# Mutating a nanobody against a YolD-like protein

The target was a YolD-like protein, or possibly one domain of it.

Target sequence: MNYVKVQEKGREWVPFTVMSEQLLSMRKIIGEKLKVQRPLITNEAKESISDKLLTSLLSEKEMLVTYFEEGYILTSYMTVVHINPIQQIVKCTDAFYKTYIFAAMDIIDVT

The binder was a nanobody of 120 residues.

Starting sequence: QVQLQESGGGLVQPGGSLRLSCAASGSIFIAILMGWYRQTPGNQRELVATILLFGTKKYADSLKGRFTISRENAENTVYLQMNSLKPEDTAIYYCKYVIMYEDGPVKEYWGQGTQVTVSS

Predicted starting complex, target first:
């Protein structure tokens, strides 16, 4: 987003400043309207997802993980590095060494 | 410790069938993978088939659908149905378990192996 300097001595770029605030407000409204409810996952799908997470853990291969986060469905390539089956937590890393810590219920699909 | 007991090996004619089984005993939390490997003298162990906790299967490409892996979770037992056996299937067959413990690492366990011989 191009920001126009709001404060210059003796001059204000009001049109761009007003547009920027309107654009940011529209982005927030659009973001709220794009939010979805948590998908319902069948037990069969949960079992398939679980075996794919186990495959990644055992093979150290990246998989495409689709997950639910704060109303959004997101996808990224990552490798499973740890599973806690009691707490239902799955820890992943991606190629940039970013760490993801998921509740298992937040993982929607693995491919 | 986990102990694996293979059974079902032996001598069979070409075109015949055998069913291998491997039961696990001891302190098992979750067997996340069960599988079969085979080895001929002078060679490394090669994958035959694996099956994951919820039934996802993987086979060596060379088997062309002649072998079927299955598992019975309640009995901690894995099976290998071998059909249309050929002399090149002659090997020692080893079962493998990978067990995830509640608070600890994933650990691998191997059986002692069972001989399968396909010969007239």

Residues are numbered sequentially along each chain, without an antibody numbering scheme. The target's site combined a helical stretch from Glu47 to Leu58 with a strand and loop from His82 to Ile86. The binder's CDR2 loop sat around target Asp51, CDR1 reached target Leu54, Leu58, Pro85 and Ile86, and CDR3 lay against the strand and loop.

Every structure and outcome here was predicted by computer, and none was measured in an assay. Each variant was built on and compared with the reference, meaning the best design up to then. All mutations were in the binder.

## Arginine in place of Leu52

Leu52, in CDR2, rested against target Asp51. With arginine engineered there, the target was predicted to find the binder a far looser partner. No reliable pose emerged. Arginine can pair with aspartate, but its long, charged side chain probably did not fit here.

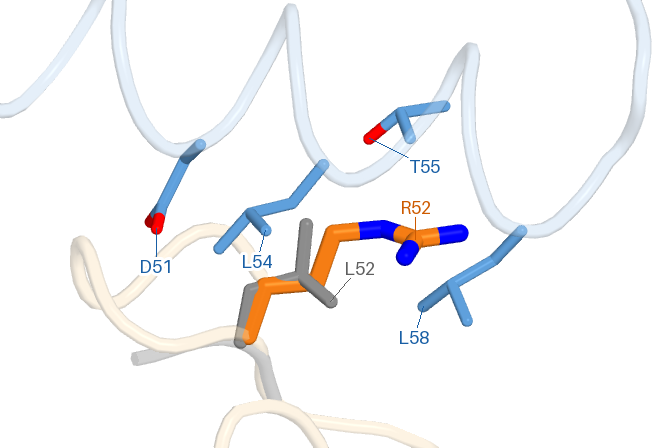
Arginine in place of Leu52, overlaid on the earlier pose near target Asp51, Leu54, Thr55 and Leu58, with the old side chain gray, the new one orange and target residues blue. Dashes in these pictures mark polar contacts in a single prediction; a bond that most other predictions lack is treated as absent in the text.

## Tyrosine in place of Phe54

Phe54, in CDR2, lay against target Glu47, Ser50 and Asp51 and made a backbone hydrogen bond to Asp51. The predicted call on tyrosine was enhanced binding, and this variant became the reference. The contacts were unchanged, so they did not explain the gain, although a hydroxyl may suit such polar surroundings.

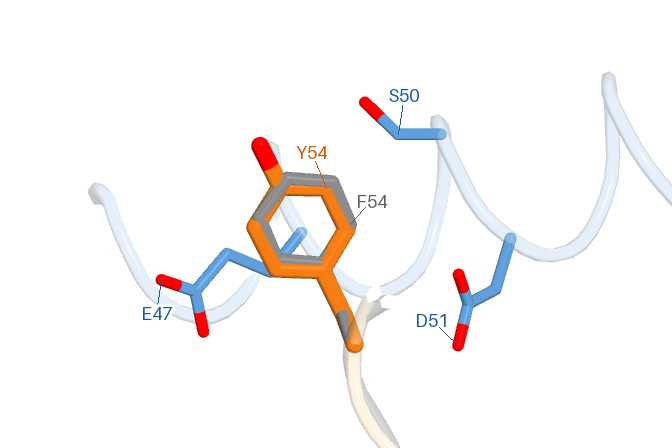
Tyrosine in place of Phe54, with target Glu47, Ser50 and Asp51.

## Leucine in place of Val106

Val106, in CDR3, only grazed target Leu57 and Leu58. Leucine, compared with the reference, was predicted to preserve affinity and was not kept. The longer side chain settled against target Leu57, but this peripheral contact apparently added little.

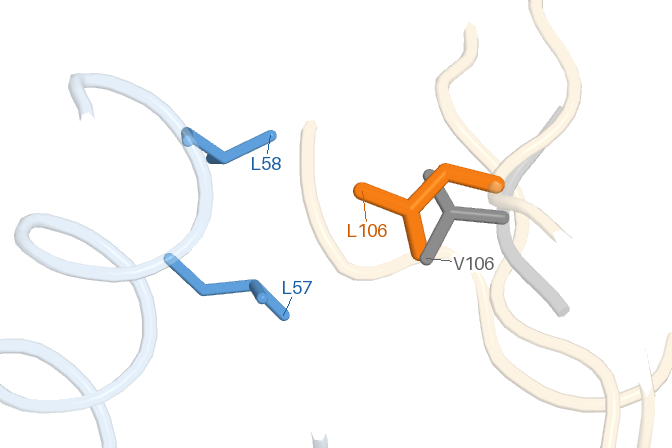
Leucine in place of Val106, with target Leu57 and Leu58.

## Isoleucine in place of Ala31, glutamate in place of Pro105

Neither Ala31 in CDR1 nor Pro105 in CDR3 touched the target consistently. With isoleucine and glutamate installed, the binder was predicted to be a tighter partner, and both were carried into the new reference. Neither new residue made a lasting contact either. An effect on loop shape was possible, but neither mutation could be credited alone.

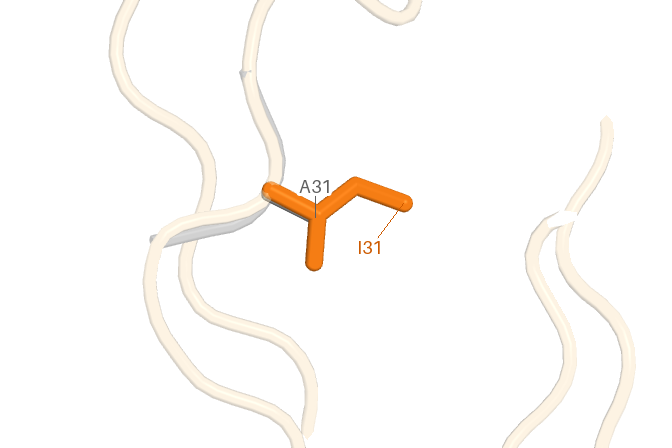
Isoleucine in place of Ala31, with no target residue close enough to draw.

## Leucine in place of Ile32, isoleucine in place of Leu53

Ile32, in CDR1, touched target Leu54 and Leu58. Leu53, in CDR2, touched target Leu54 and made a backbone hydrogen bond to Asp51. The predicted call on swapping these isomers was greatly reduced binding.

Both still reached target Leu54, but the Leu58 contact and the hydrogen bond disappeared, and binder Phe29 lost its contact with target Pro85. Side-chain branching probably mattered, though the pair did not reveal at which position.

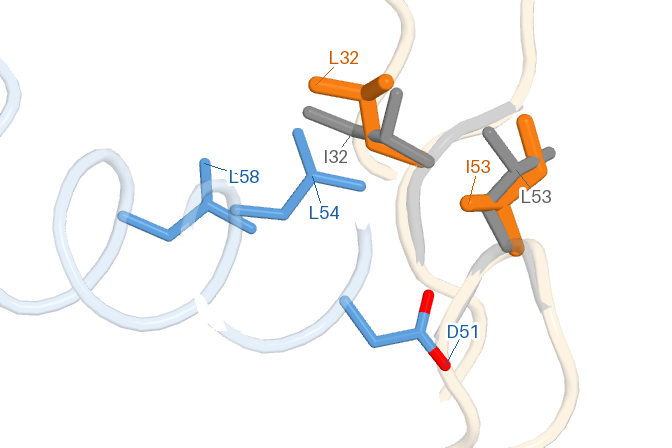
Leucine in place of Ile32 and isoleucine in place of Leu53, with target Asp51, Leu54 and Leu58.

## Isoleucine in place of Val98, leucine in place of Val106

In CDR3, Val98 brushed target Leu58, and Val106 brushed Leu57 and Leu58. Enlarging them to isoleucine and leucine was predicted to preserve affinity, so the reference stood. Ile98 met target Leu58 and Leu106 met target Leu57, suggesting that extra hydrophobic contact here was tolerated but unnecessary.

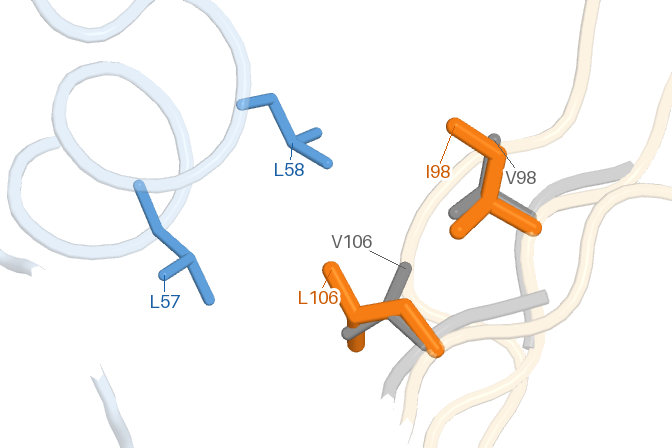
Isoleucine in place of Val98 and leucine in place of Val106, with target Leu57 and Leu58.

## Isoleucine in place of Thr56

Thr56, in CDR2, sat against target Asp51 and hydrogen-bonded to it through both backbone and side chain. With isoleucine there, the target was predicted to find a much looser partner. The complex could not be placed with confidence. Isoleucine branches like threonine but lacks the hydroxyl, so it probably deprived the aspartate of an important bond.

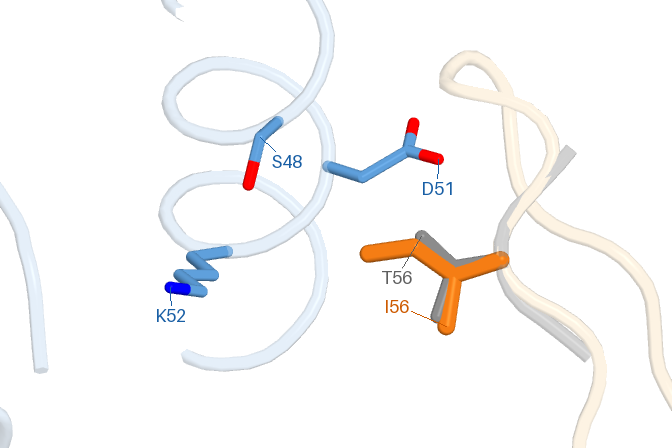
Isoleucine in place of Thr56, overlaid on the earlier pose near target Ser48, Asp51 and Lys52.

## Serine in place of Leu33

Leu33, in CDR1, leaned on target Leu58. The predicted call on serine was essentially unchanged binding, and it was not adopted. Serine hardly reached Leu58, and binder Glu102 lost target Ile86, so both contacts seemed dispensable.

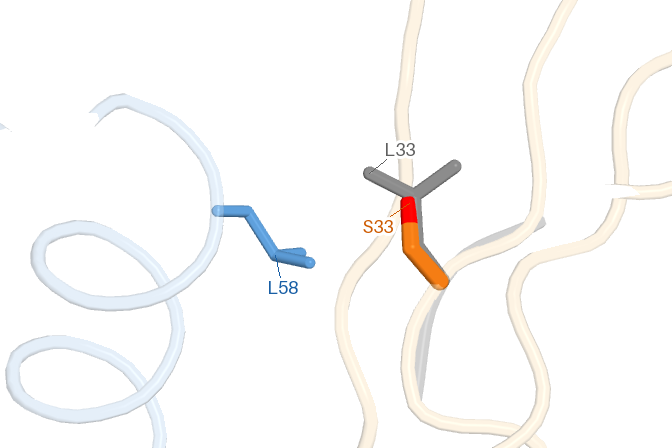
Serine in place of Leu33, with target Leu58.

## Asparagine in place of Gly104

Gly104, in CDR3, lightly touched target His82, Ile83 and Pro85. Asparagine was predicted to reduce affinity relative to the reference.

It contacted target His82 and hydrogen-bonded to the backbone of Val81 and Ile83. However, binder Asp103 lost its backbone hydrogen bond to His82, and binder Phe29 left Pro85. Glycine's small size or flexibility probably let the loop sit closely, and the new bonds did not compensate.

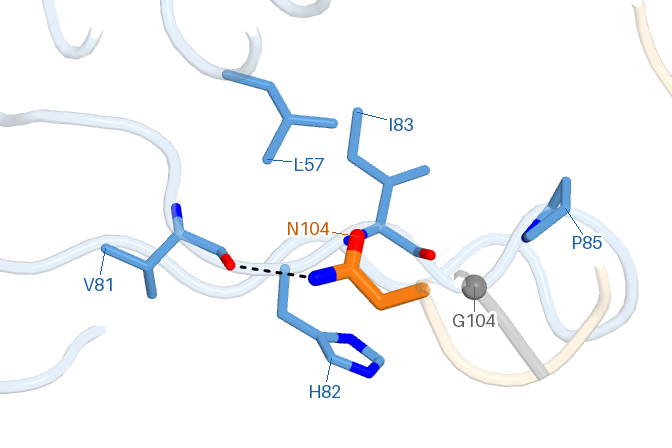
Asparagine in place of Gly104, with target Leu57, Val81, His82, Ile83 and Pro85.

## Lysine in place of Tyr54

Binder Tyr54 covered target Glu47, Ser50 and Asp51, with a backbone hydrogen bond to Asp51. Lysine was predicted to make the binder a far looser partner. No dependable pose was found. Despite the nearby acids, a positive charge apparently could not replace the ring's broad surface.

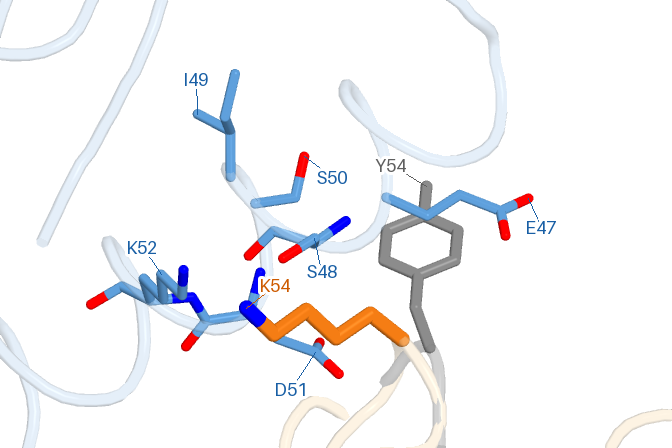
Lysine in place of Tyr54, overlaid on the earlier pose near target Glu47 through Lys52.

## Isoleucine in place of Val98, aspartate in place of Gly104

Val98 skimmed target Leu58, while Gly104 skimmed His82, Ile83 and Pro85. The predicted call on isoleucine with aspartate was reduced binding.

Ile98 reached target Leu58, and Asp104 met His82 and Asn84. Binder Asp103 and Phe29 lost the same contacts as with asparagine. Since Ile98 had been tolerated in another pair, replacing the glycine was the likelier cause.

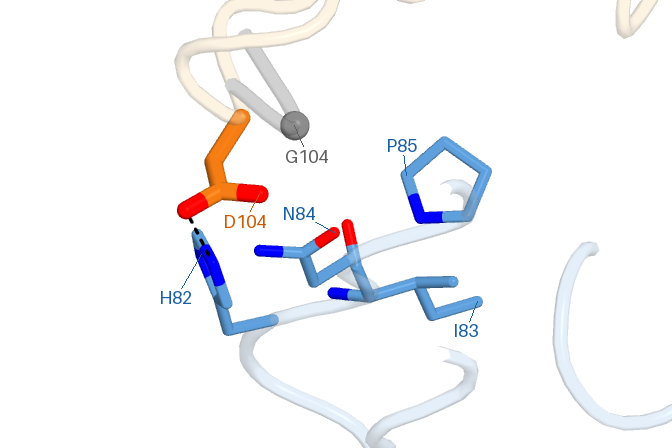
Aspartate in place of Gly104, with target His82, Ile83, Asn84 and Pro85.

## Arginine in place of Tyr54

Binder Tyr54 spanned target Glu47, Ser50 and Asp51. Arginine, compared with the reference, was predicted to reduce affinity sharply. The binder shifted to a different pose, where Arg54 had no persistent target contact. As with lysine, a flexible cation seemed a poor substitute for the ring.

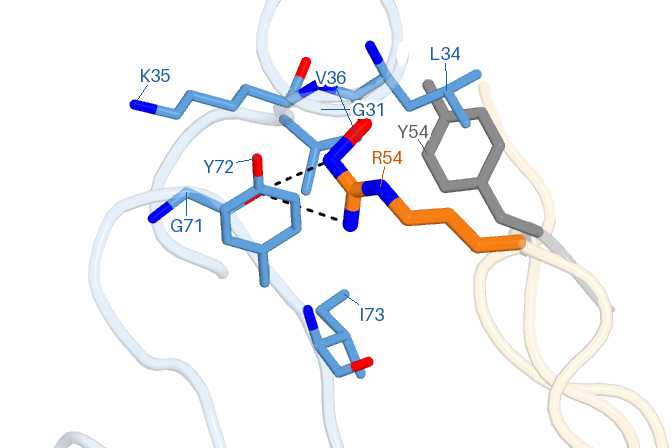
Arginine in place of Tyr54, with the old binder overlaid on the new pose near target Gly31, Leu34 to Val36 and Gly71 to Ile73.

## Tryptophan in place of Tyr101

Tyr101, in CDR3, made only glancing contact with target Pro85. With tryptophan, the binder was predicted to be an essentially unchanged partner, and the reference stayed. The larger ring also just grazed Pro85, and binder Glu102 lost target Ile86. This position probably lay too far out to matter much.

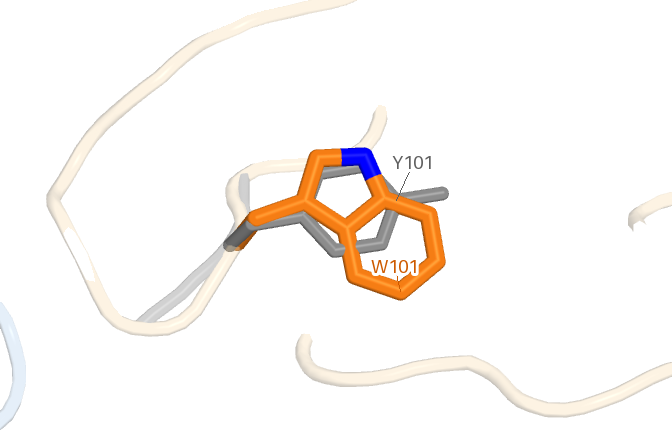
Tryptophan in place of Tyr101, with no target residue close enough to draw.

## Methionine in place of Ile30, leucine in place of Val106

Ile30, in CDR1, rested on target Pro85, and Val106 brushed Leu57 and Leu58. The predicted call on methionine with leucine was little change in binding, and neither was kept. Met30 touched Pro85 only faintly, while Leu106 again met Leu57. Both positions seemed permissive toward hydrophobic replacements.

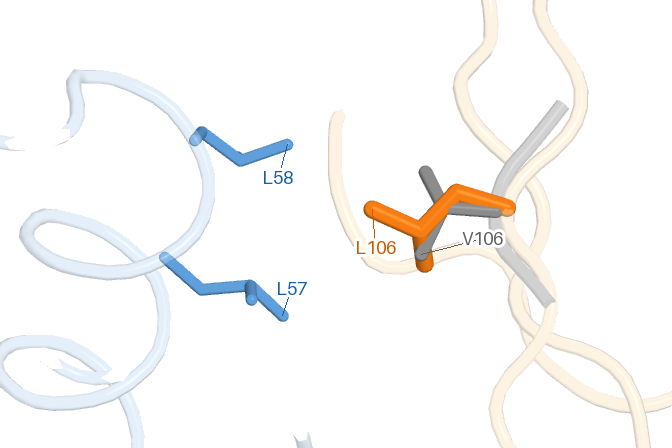
Leucine in place of Val106, with target Leu57 and Leu58.

## Methionine in place of Ile30, valine in place of Ile32

Ile30 contacted target Pro85, and Ile32 bridged target Leu54 and Leu58. Methionine and valine together were predicted to preserve affinity and were not carried forward. Met30 held Pro85 this time. The shorter Val32 kept only Leu54, but binder Val106 picked up Leu58, perhaps offsetting the loss.

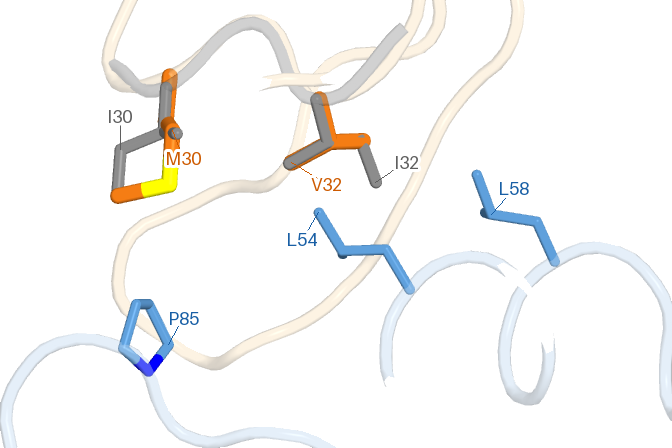
Methionine in place of Ile30 and valine in place of Ile32, with target Leu54, Leu58 and Pro85.

## Phenylalanine in place of Leu52, asparagine in place of Gly104

Leu52 abutted target Asp51, and Gly104 grazed His82, Ile83 and Pro85. With phenylalanine and asparagine installed, the target was predicted to find a far looser partner.

Phe52 spread across target Asp51, Leu54 and Thr55, while Asn104 touched His82 and bonded to the Ile83 backbone. Binder Phe29 again lost Pro85, and Asp103 its bond to His82. The drop exceeded that for asparagine alone, suggesting that the bulky ring added a cost despite touching more of the target.

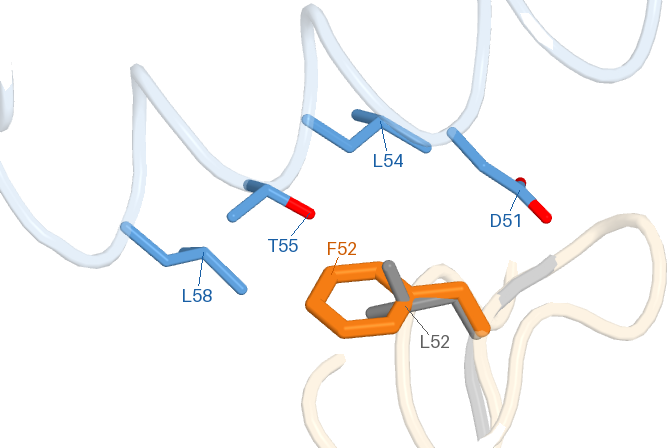
Phenylalanine in place of Leu52, with target Asp51, Leu54, Thr55 and Leu58.

## Phenylalanine in place of Tyr54, isoleucine in place of Thr56

Both old residues hydrogen-bonded to target Asp51, and Tyr54 also covered Glu47 and Ser50. The predicted call on phenylalanine with isoleucine was greatly reduced binding. The pose became uncertain, as it had with Ile56 alone, so losing the threonine was probably sufficient.

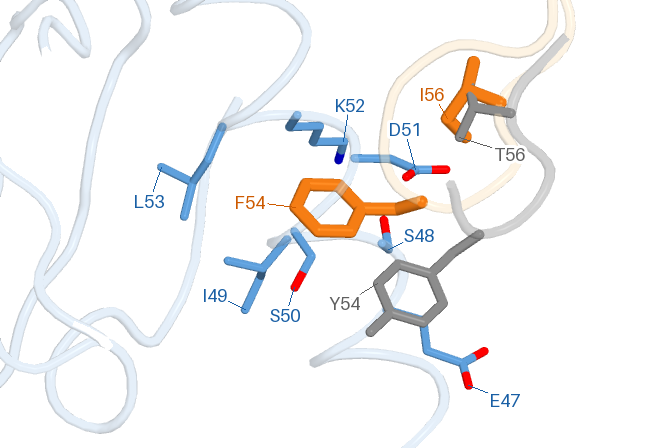
Phenylalanine in place of Tyr54 and isoleucine in place of Thr56, overlaid on the earlier pose near target Glu47 through Leu53.

## Phenylalanine in place of Tyr54

Binder Tyr54 lay across target Glu47, Ser50 and Asp51. Restoring phenylalanine by itself was predicted to preserve affinity, and tyrosine stayed in the reference. All the contacts survived, including the backbone hydrogen bond. The ring thus seemed to be the essential feature, and the hydroxyl's earlier advantage did not clearly recur in this background.

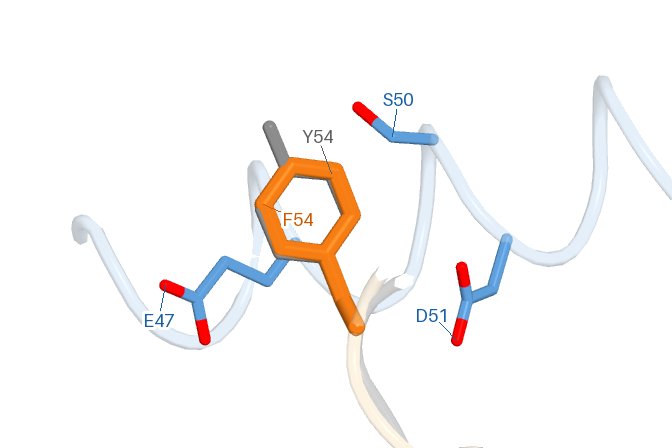
Phenylalanine in place of Tyr54, with target Glu47, Ser50 and Asp51.

## Glutamate in place of Leu52, methionine in place of Leu53

Leu52 touched target Asp51, while Leu53 bonded to it through the backbone and contacted target Leu54. With glutamate and methionine, the binder was predicted to be a much looser partner. No trustworthy pose resulted. Repulsion between the glutamate and Asp51 was plausible, but neither mutation was tested alone.

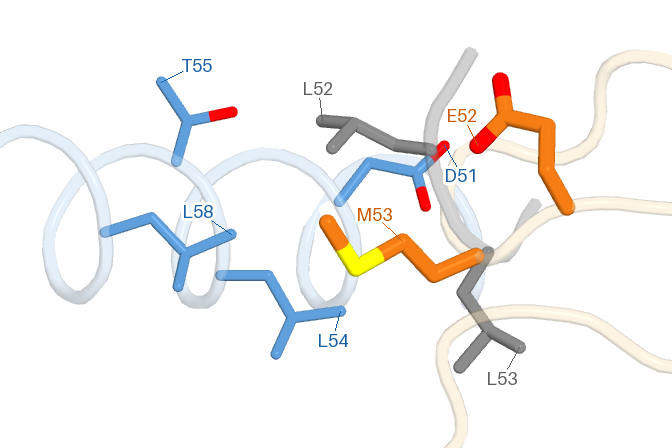
Glutamate in place of Leu52 and methionine in place of Leu53, with target Asp51, Leu54, Thr55 and Leu58.

## The resulting design

The best design carried isoleucine in place of Ala31, tyrosine in place of Phe54 and glutamate in place of Pro105. It was predicted to bind far better than the starting nanobody, with a confidently modelled interface.

Final sequence: QVQLQESGGGLVQPGGSLRLSCAASGSIFIIILMGWYRQTPGNQRELVATILLYGTKKYADSLKGRFTISRENAENTVYLQMNSLKPEDTAIYYCKYVIMYEDGEVKEYWGQGTQVTVSS

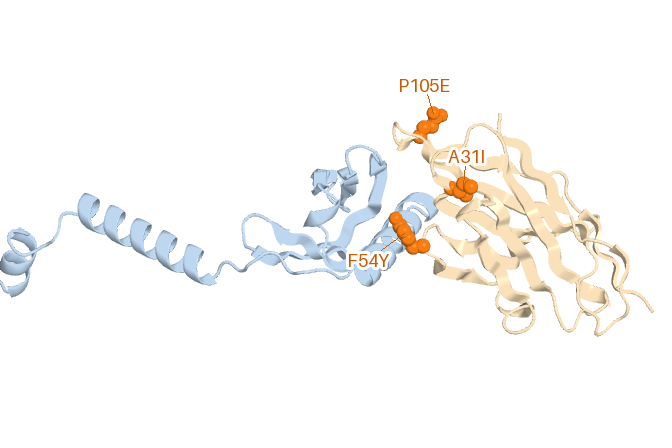
The final complex, with the target pale blue, the binder pale orange and the side chains that differ from the start as orange spheres.

## What this target wanted from a binder

Above all, the predictions favored a CDR2 fitted closely around target Asp51, with backbone hydrogen bonds from binder residues 53 to 56. That meant an aromatic ring at 54 and threonine's hydroxyl at 56. Leucines were best retained at 52 and 53, although 53 was only ever changed alongside another position.

Around this core, the predictions favored hydrophobic CDR1 residues, with Ile32 against target Leu54 and Leu58, and Phe29 and Ile30 against Pro85. In CDR3, Met100 lay against target Ile83 and Pro85, and glycine at 104 appeared to let Asp103 bond to target His82. Ile31 and Glu105 were favored as a pair, without stable contacts of their own. Binder positions 30, 33, 98, 101 and 106 tolerated the substitutions tried but gained nothing clear.

The predictions argued against positive charge at 52 or 54, isoleucine at 56, asparagine or aspartate at 104, and probably a bulky ring or an acid at 52. Neither an opposite charge nor additional contacts made up for disturbing the existing fit.